The target was 7,8-dihydroneopterin aldolase from Actinomycetes.

Target sequence: MGSQGARNSGHQGRHCSSCGTESWTGGTLIYKIRIDGLQVHGFHGVLQHEKDYGQEFLVDISLDVDAGLEDNIQSTVSYAAIADIATEICGRTRFDLIESLAASLVRAVLNYDPRILRTTVTVHKPSAPLAQKFKDVSVTLAGTRDEN

Starting minibinder sequence: QDEVYLYELEIRLRTDDEEFSTTFRAPGPRLREVLEQQRPLLREAARRGLSDEEIQRALIEFLREKAAQ

This is the structural model for those sequences.
């Protein structure tokens, strides 16, 4: 009768470490992280009421992150930190052009972590709700870290 | 470090009837130069009472001219 080698229980497991980490450089893993619809208050714009009272902007941020080095849990970039950076910059700075705001955000994101290879930031400036027409101005700026 | 980044800028304006957009690609110093060139023109337009839509259309046309150079 061969009850054969029923695995006697494998109660001690081999635990598998996190699977989101790559340790090879030749096949580097690139993660994409997205933050969509971050609502931030800011005082950007050329119009006096925009400078005086501010308005809400919507910010979308995406990142391409090189995570394919070592085997630690810290191989990814914190999207909460990115959102905090964007909120702080949007509230602290005063730009006439939302293109300049987008450039400040892209630069800050790329400078935050050298593993960020590319970021794309979209700043939306929605219309006032009293208008019946939908008016949307958006600026999308992508920045890429490049050796050349 | 701004000099080592390559930027791709797209501006999009949507109204009830139309959509206007333009794309401009440049290294950081060139992007900064172009944005600084248009600031005084847009500040003057705002001082003369142009609407936000008129100002954004003017910005798009300015960038289209720079992209063609």
């Amino acid at each position: 009768m061969g009850s054969q080698g029923a695995r006697n229980s494998g109660h001690q497991g081999r635990h598998c470490s996190s699977c989101g980490t790559e340790s090879w450089t030749g096949g580097t893993l690139i993660y994409k992280i997205r933050i969509d619809g971050l609502q931030v208050h800011g005082f950007h714009g050329v119009l006096q009421h925009e400078k005086d009272y501010g308005q809400e902007f919507l910010v979308d941020i995406s990142l391409d992150v090189d995570a394919g080095l070592e085997d630690n849990i810290q191989s990814t970039v914190s999207y909460a930190a990115i959102a905090d950076i964007a909120t702080e910059i949007c509230g602290r700075t005063r730009f006439d052009l939302i293109e300049s705001l987008a450039a400040s955000l892209v630069r800050a994101v790329l400078n935050y972590d050298p593993r960020i290879l590319r970021t794309t930031v979209t700043v939306h400036k929605p219309s006032a709700p009293l208008a019946q027409k939908f008016k949307d101005v958006s600026v999308t700026l992508a920045g890429t870290r490049d050796e050349n | 470090q701004d000099e080592v980044y390559l930027y791709e800028l797209e501006i999009r304006l949507r109204t009830d009837d139309e959509e206007f957009s333009t794309t401009f690609r440049a290294p950081g110093p060139r992007l900064r130069e172009v944005l600084e060139q248009q600031r005084p023109l847009l500040r003057e337009a705002a001082r003369r009472g142009l609407s936000d839509e008129e100002i954004q259309r003017a910005l798009i046309e300015f960038l289209r001219e720079k992209a063609a150079q």

All structures and changes in binding described here were computed, not measured.

## Design 1: Y5W

The mutation Y5W, in the binder's N-terminal loop, was predicted to destabilize the complex relative to the starting design. The tyrosine had rested against target L110 and R145 and hydrogen-bonded to target N111. Tryptophan is larger and lacks the hydroxyl, but the variant could not be placed reliably on the target, so the cause was unclear. The starting design remained the incumbent.

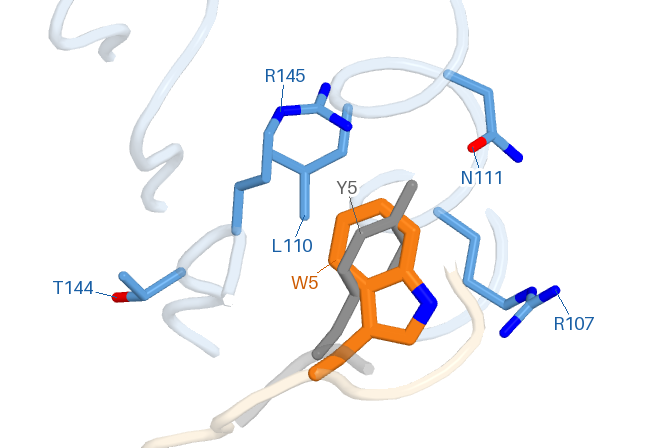
Y5W beside target R107, L110, N111, T144 and R145, with the old side chain in gray, the new one in orange and target residues in blue. These views use one predicted model apiece and draw its polar contacts as dashes; the description keeps to bonds found in a majority of the models.

## Design 2: L9F

L9F, in the binder's first strand, was disfavored by the calculation. The leucine had lain against target E99 and L141, whereas the variant yielded no dependable binding mode. A rigid aromatic ring may have been too bulky for that space. The mutation was discarded.

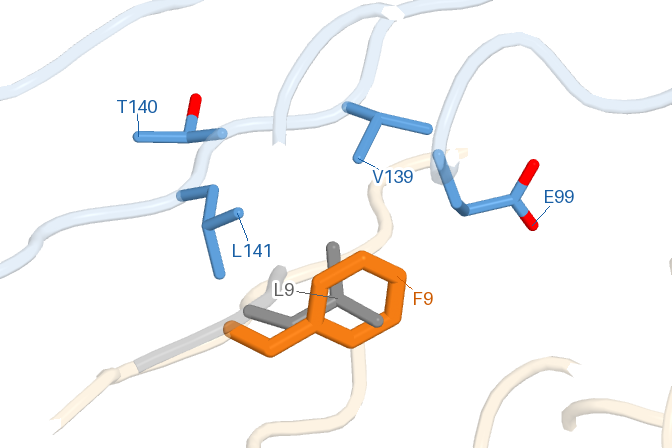
L9F with target E99, V139, T140 and L141.

## Design 3: Y5W, I11V and Q38M

When Y5W was combined with I11V in the first strand and Q38M in the first helix, the modelled interface improved greatly. W5 gave up the hydrogen bond to target N111, but kept the contacts with L110 and R145 and extended to R107 and T144. V11 touched target E99 and V139, as the isoleucine had. Whereas Q38 had only grazed target L97, M38 settled against both L97 and E99, and binder L42 gained a contact with target D96.

A broad indole and a flexible, nonpolar methionine can both cover leucines and the aliphatic parts of charged side chains, which may explain the gain. No single mutation could be credited, although the contrast with design 1 suggested that the effect of tryptophan depended on the rest of the binder. This design became the incumbent.

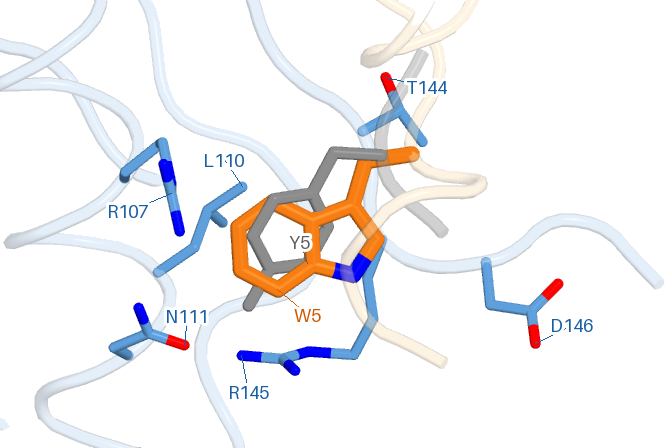
Y5W among target R107, L110, N111, T144, R145 and D146.

## Design 4: L9A, V11M and R43F

Together, L9A and V11M in the first strand and R43F in the first helix were predicted to diminish binding sharply. In the incumbent, L9 and V11 had covered target E99, L141 and V139 between them, and R43 had formed a salt bridge with target D96. The variant had no trustworthy placement. Lost packing at position 9, crowding at 11 or the missing charge at 43 could each have contributed, and none of the mutations was kept.

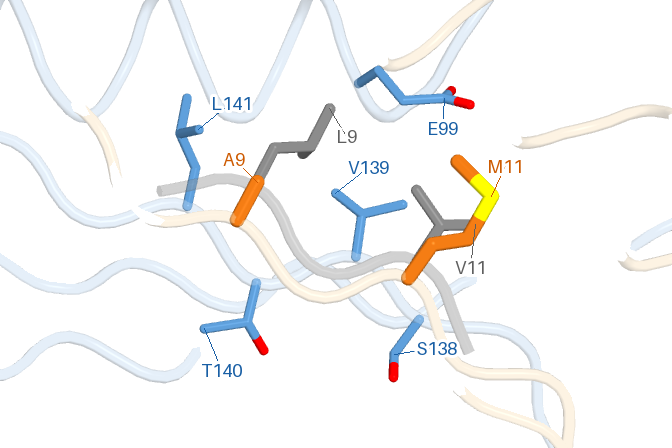
V11M and L9A with target E99 and S138 to L141.

## Design 5: V4G

V4G, in the N-terminal loop, was predicted to stabilize the complex. The valine had leaned on target D146, which the glycine scarcely reached, and binder L42 lost its contact with target D96. These losses did not explain the gain, though glycine may have given the backbone useful freedom next to binder W5. The mutation was carried forward.

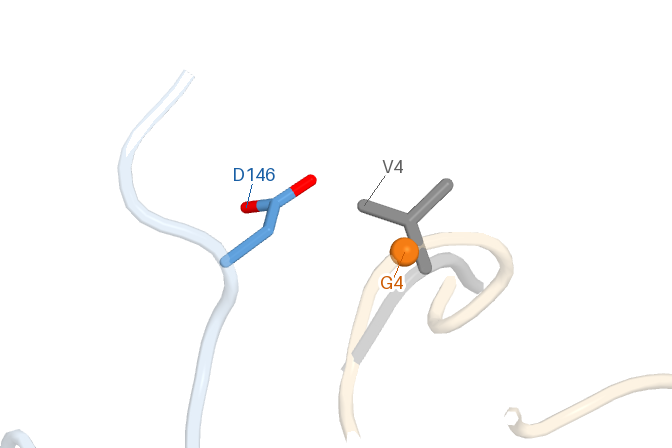
V4G next to target D146.

## Design 6: L35R, R43Y and I55Y

With L35R and R43Y in the first helix and I55Y in the second, the modelled interface deteriorated severely. R35 still lay against target E99, but binder L9 and V11 no longer did. Y43 touched target V46 and replaced the salt bridge to target D96 with a hydrogen bond. Y55 made no consistent contact, where the isoleucine had brushed target V46 and L47.

Although arginine complements the charge of target E99, it may have disturbed the nonpolar packing around that residue. Its effect could not be separated from those of the tyrosines. The incumbent was retained.

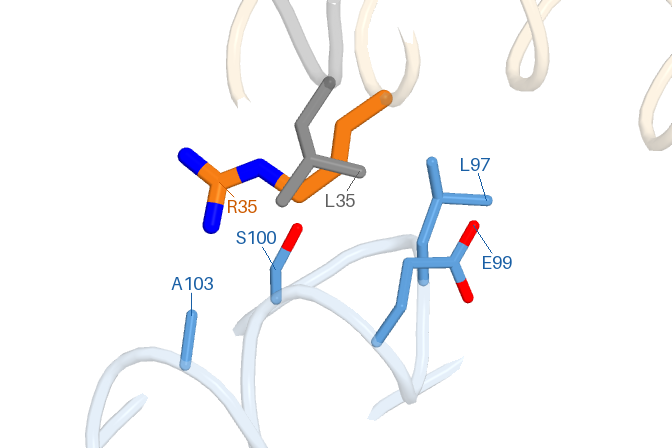
L35R with target L97, E99, S100 and A103.

## Design 7: E8R, R14V and L50H

The combination of E8R and R14V in the first strand with L50H in the loop between the helices was strongly disfavored by the calculation. E8 had formed a salt bridge with target R118 and a backbone hydrogen bond with target A142. R14 had paired with the backbone of target K135 and D136, while L50 had hardly reached target L47. No reliable complex emerged. Repulsion between binder R8 and target R118 was a plausible cause, but was not tested alone. All three mutations were dropped.

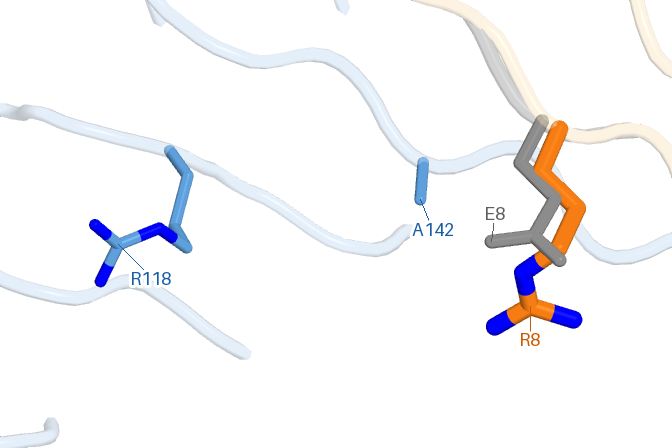
E8R near target R118 and A142.

## Design 8: E10T

E10T, in the middle of the first strand, was predicted to boost binding. The backbone hydrogen bond to target T140 persisted, and new contacts appeared elsewhere, between binder L13 and target K135 and between binder R43 and target V46. Threonine is β-branched and suits extended backbones, so it may have steadied the strand that paired with the target. This design became the incumbent.

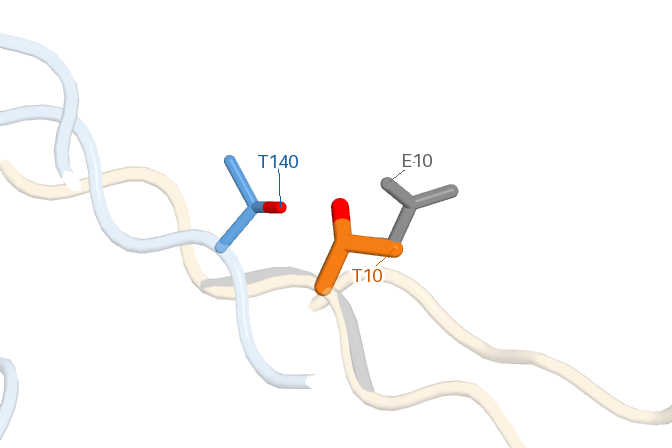
E10T alongside target T140.

## Design 9: L9K, R14N and R39F

Introducing L9K and R14N into the first strand and R39F into the first helix was predicted to destabilize the complex substantially. L9 had contacted target E99 and L141, R14 had bonded to the backbone of target D136, and R39 had lain across target D96 and L97. The variant's position on the target was uncertain. A charge in place of the packed leucine and the low strand propensity of asparagine were both possible causes. The incumbent was unchanged.

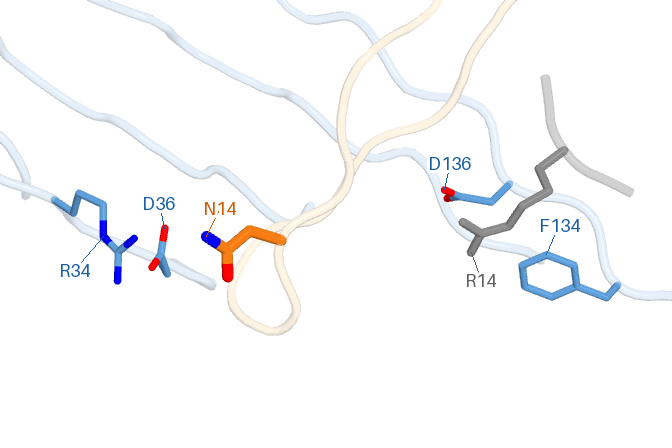
R14N, with the variant laid onto the earlier design's pose, near target R34, D36, F134 and D136.

## Design 10: L6T

L6T, at the start of the first strand, left predicted binding essentially unchanged. Both residues hydrogen-bonded to target T144 through the backbone, which probably made the side chain less important. Farther along, binder L13 lost its contact with target K135, and binder D16 lost a hydrogen bond to the backbone of target F134, at no evident net cost. The incumbent kept L6.

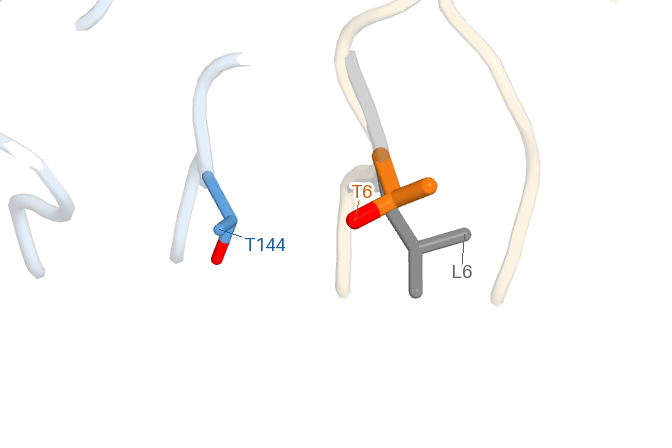
L6T alongside target T144.

## Design 11: D16E

D16E, in the loop after the first strand, was neither favored nor disfavored by the calculation. The aspartate had nestled against target F134 and hydrogen-bonded to its backbone, whereas the longer glutamate only skimmed target K133 and F134. The interactions of this loop therefore appeared to contribute little. The mutation was not adopted.

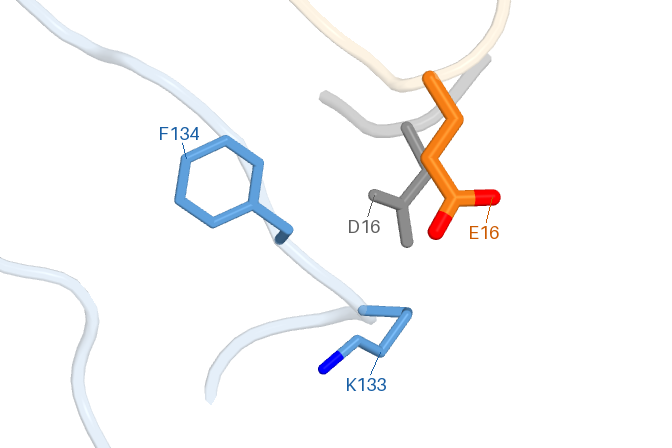
D16E near target K133 and F134.

## Design 12: L35F

After L35F in the first helix, the modelled interface neither improved nor deteriorated appreciably. The leucine had contacted target E99, and the phenylalanine also reached target L97 and S100, while binder R43 lost touch with target V46. The site seemed to accept a larger nonpolar side chain without rewarding it. The incumbent stood.

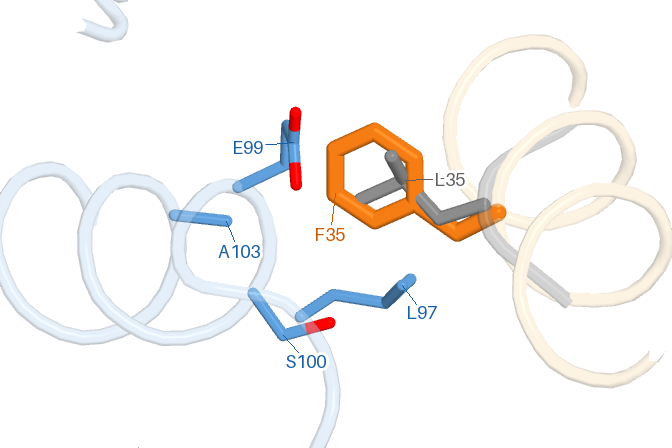
L35F with target L97, E99, S100 and A103.

## Design 13: R43K

The conservative mutation R43K, in the first helix, made little difference to predicted binding. Lysine preserved both the contact with target V46 and the salt bridge to target D96, and binder R12 gained a salt bridge with target D136. Either long, positively charged side chain appeared adequate here. R43 was retained.

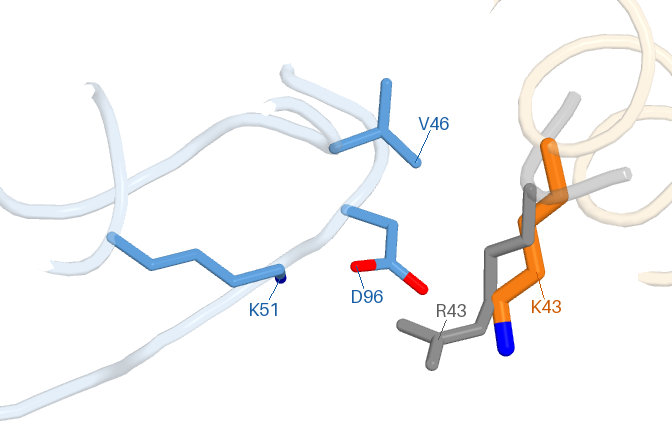
R43K with target V46, K51 and D96.

## Design 14: R14L

R14L, near the end of the first strand, was predicted to leave the complex about as stable as before. Leucine kept the backbone hydrogen bond to target D136, bonded likewise to target K135, and rested against both. Salt bridges formed from binder R12 to target D136 and from binder D16 to target K135, while binder L13 shifted from target K135 to F134. Binder D16 lost a hydrogen bond to target F134, and binder R43 parted from target V46.

Because the strand pairing survived, the arginine's charge seemed dispensable, making its loss alone an unlikely explanation for designs 7 and 9. The incumbent was not replaced.

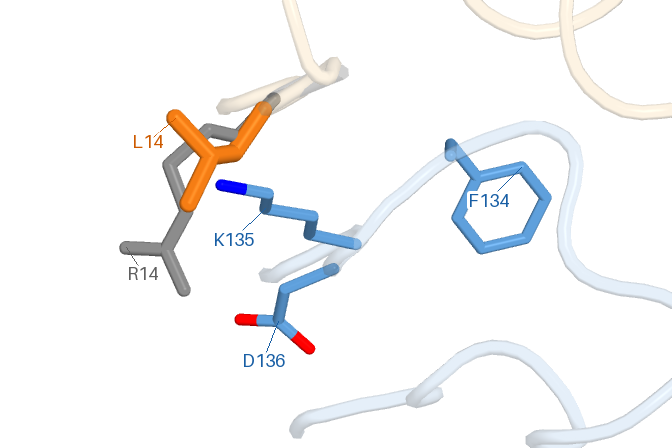
R14L alongside target F134, K135 and D136.

## Design 15: L35A

L35A, in the first helix, was predicted to diminish binding markedly. Alanine lost the leucine's contact with target E99 and only just reached target L97, and binder R43 again separated from target V46. Given the tolerance of phenylalanine, this suggested that position 35 needed enough bulk to fill the space between the helix and the target. The incumbent kept L35.

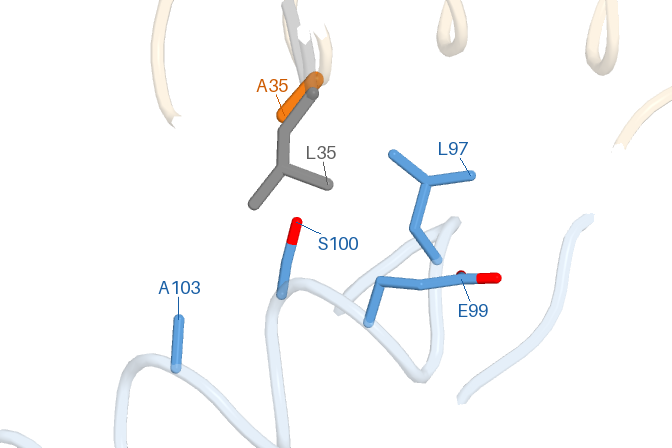
L35A with target L97, E99, S100 and A103.

## Design 16: Q56Y

With Q56Y in the second helix, the calculation showed no clear preference. Tyrosine maintained the glutamine's contact with target V137 and also reached target K125, but binder L13 and R43 lost their contacts with target K135 and V46, respectively. These changes may have offset one another, or each may have mattered little. The mutation was not carried forward.

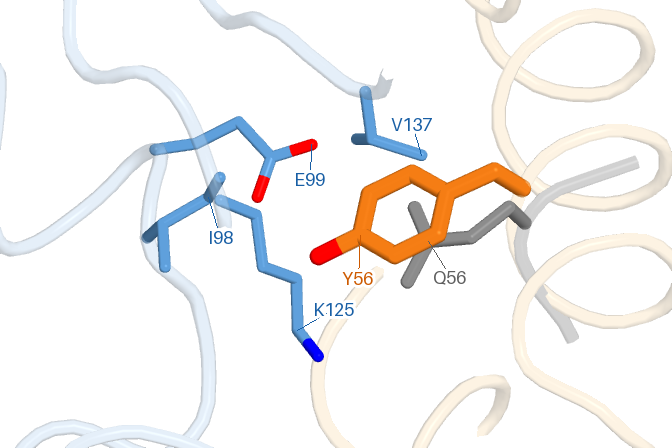
Q56Y with target I98, E99, K125 and V137.

## Design 17: W5Y

The reversion W5Y, in the N-terminal loop, caused the modelled interface to deteriorate greatly. Tryptophan had spanned target R107, L110, T144, R145 and D146. Tyrosine kept only L110 and R145 of these and restored the hydrogen bond to target N111. New contacts from binder D2 to target R107, and from binder G4 and L6 to target D146, did not compensate.

This comparison isolated the value of W5 in the incumbent, probably due to its wider packing surface. Since Y5W alone had been disfavored in design 1, that advantage apparently required one or more of the other retained mutations. W5 was kept.

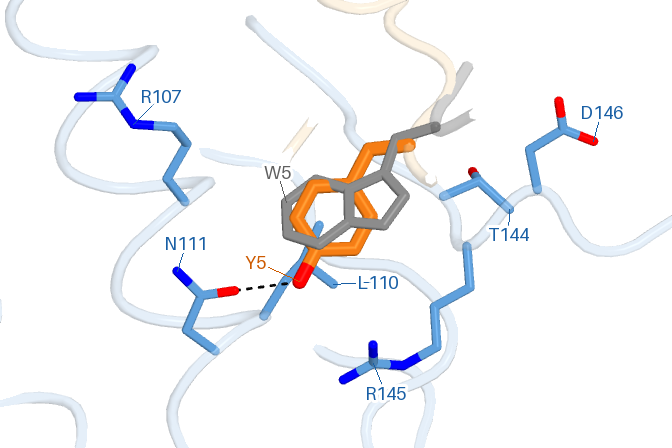
W5Y among target R107, L110, N111, T144, R145 and D146.

## Final design and target preferences

The best design overall was design 8, which carried V4G, Y5W, E10T, I11V and Q38M. It was strongly favored over the starting design by the calculation, and its interface was modelled with confidence.

Final minibinder sequence: QDEGWLYELTVRLRTDDEEFSTTFRAPGPRLREVLEQMRPLLREAARRGLSDEEIQRALIEFLREKAAQ

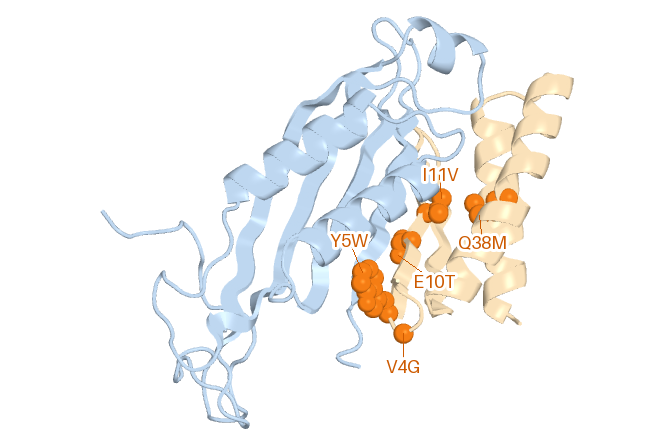
The whole final complex, with the target in pale blue, the binder in pale orange and the side chains that differ from the start as orange spheres.

The predictions favored a binder strand whose backbone, at positions 6, 8, 10, 12 and 14, paired with target T144, A142, T140, S138 and D136. Threonine was preferred to glutamate at position 10, while threonine at 6 and leucine at 14 were tolerated. The intervening binder residues Y7, L9 and V11 supplied nonpolar packing around target V106, L141 and E99. Ahead of the strand, the calculation favored glycine at position 4 and, in the context of the other retained mutations, tryptophan at 5.

On the binder's first helix, the predictions favored a sizeable nonpolar residue, leucine or phenylalanine, at position 35 against target E99. Binder M38, R39 and L42 covered target L97, although their separate contributions were not established. Arginine and lysine served about equally at position 43, opposite target D96. Extra aromatic contacts at binder positions 35 and 56 brought no predicted gain.

The predictions argued most directly against alanine at binder position 35, phenylalanine at 9 and a return to tyrosine at 5 in the final sequence. With less certainty, because these changes occurred only in combinations, they also argued against shrinking or charging position 9, placing arginine at 8 or 35, and replacing the positive charge at 43 with an aromatic ring.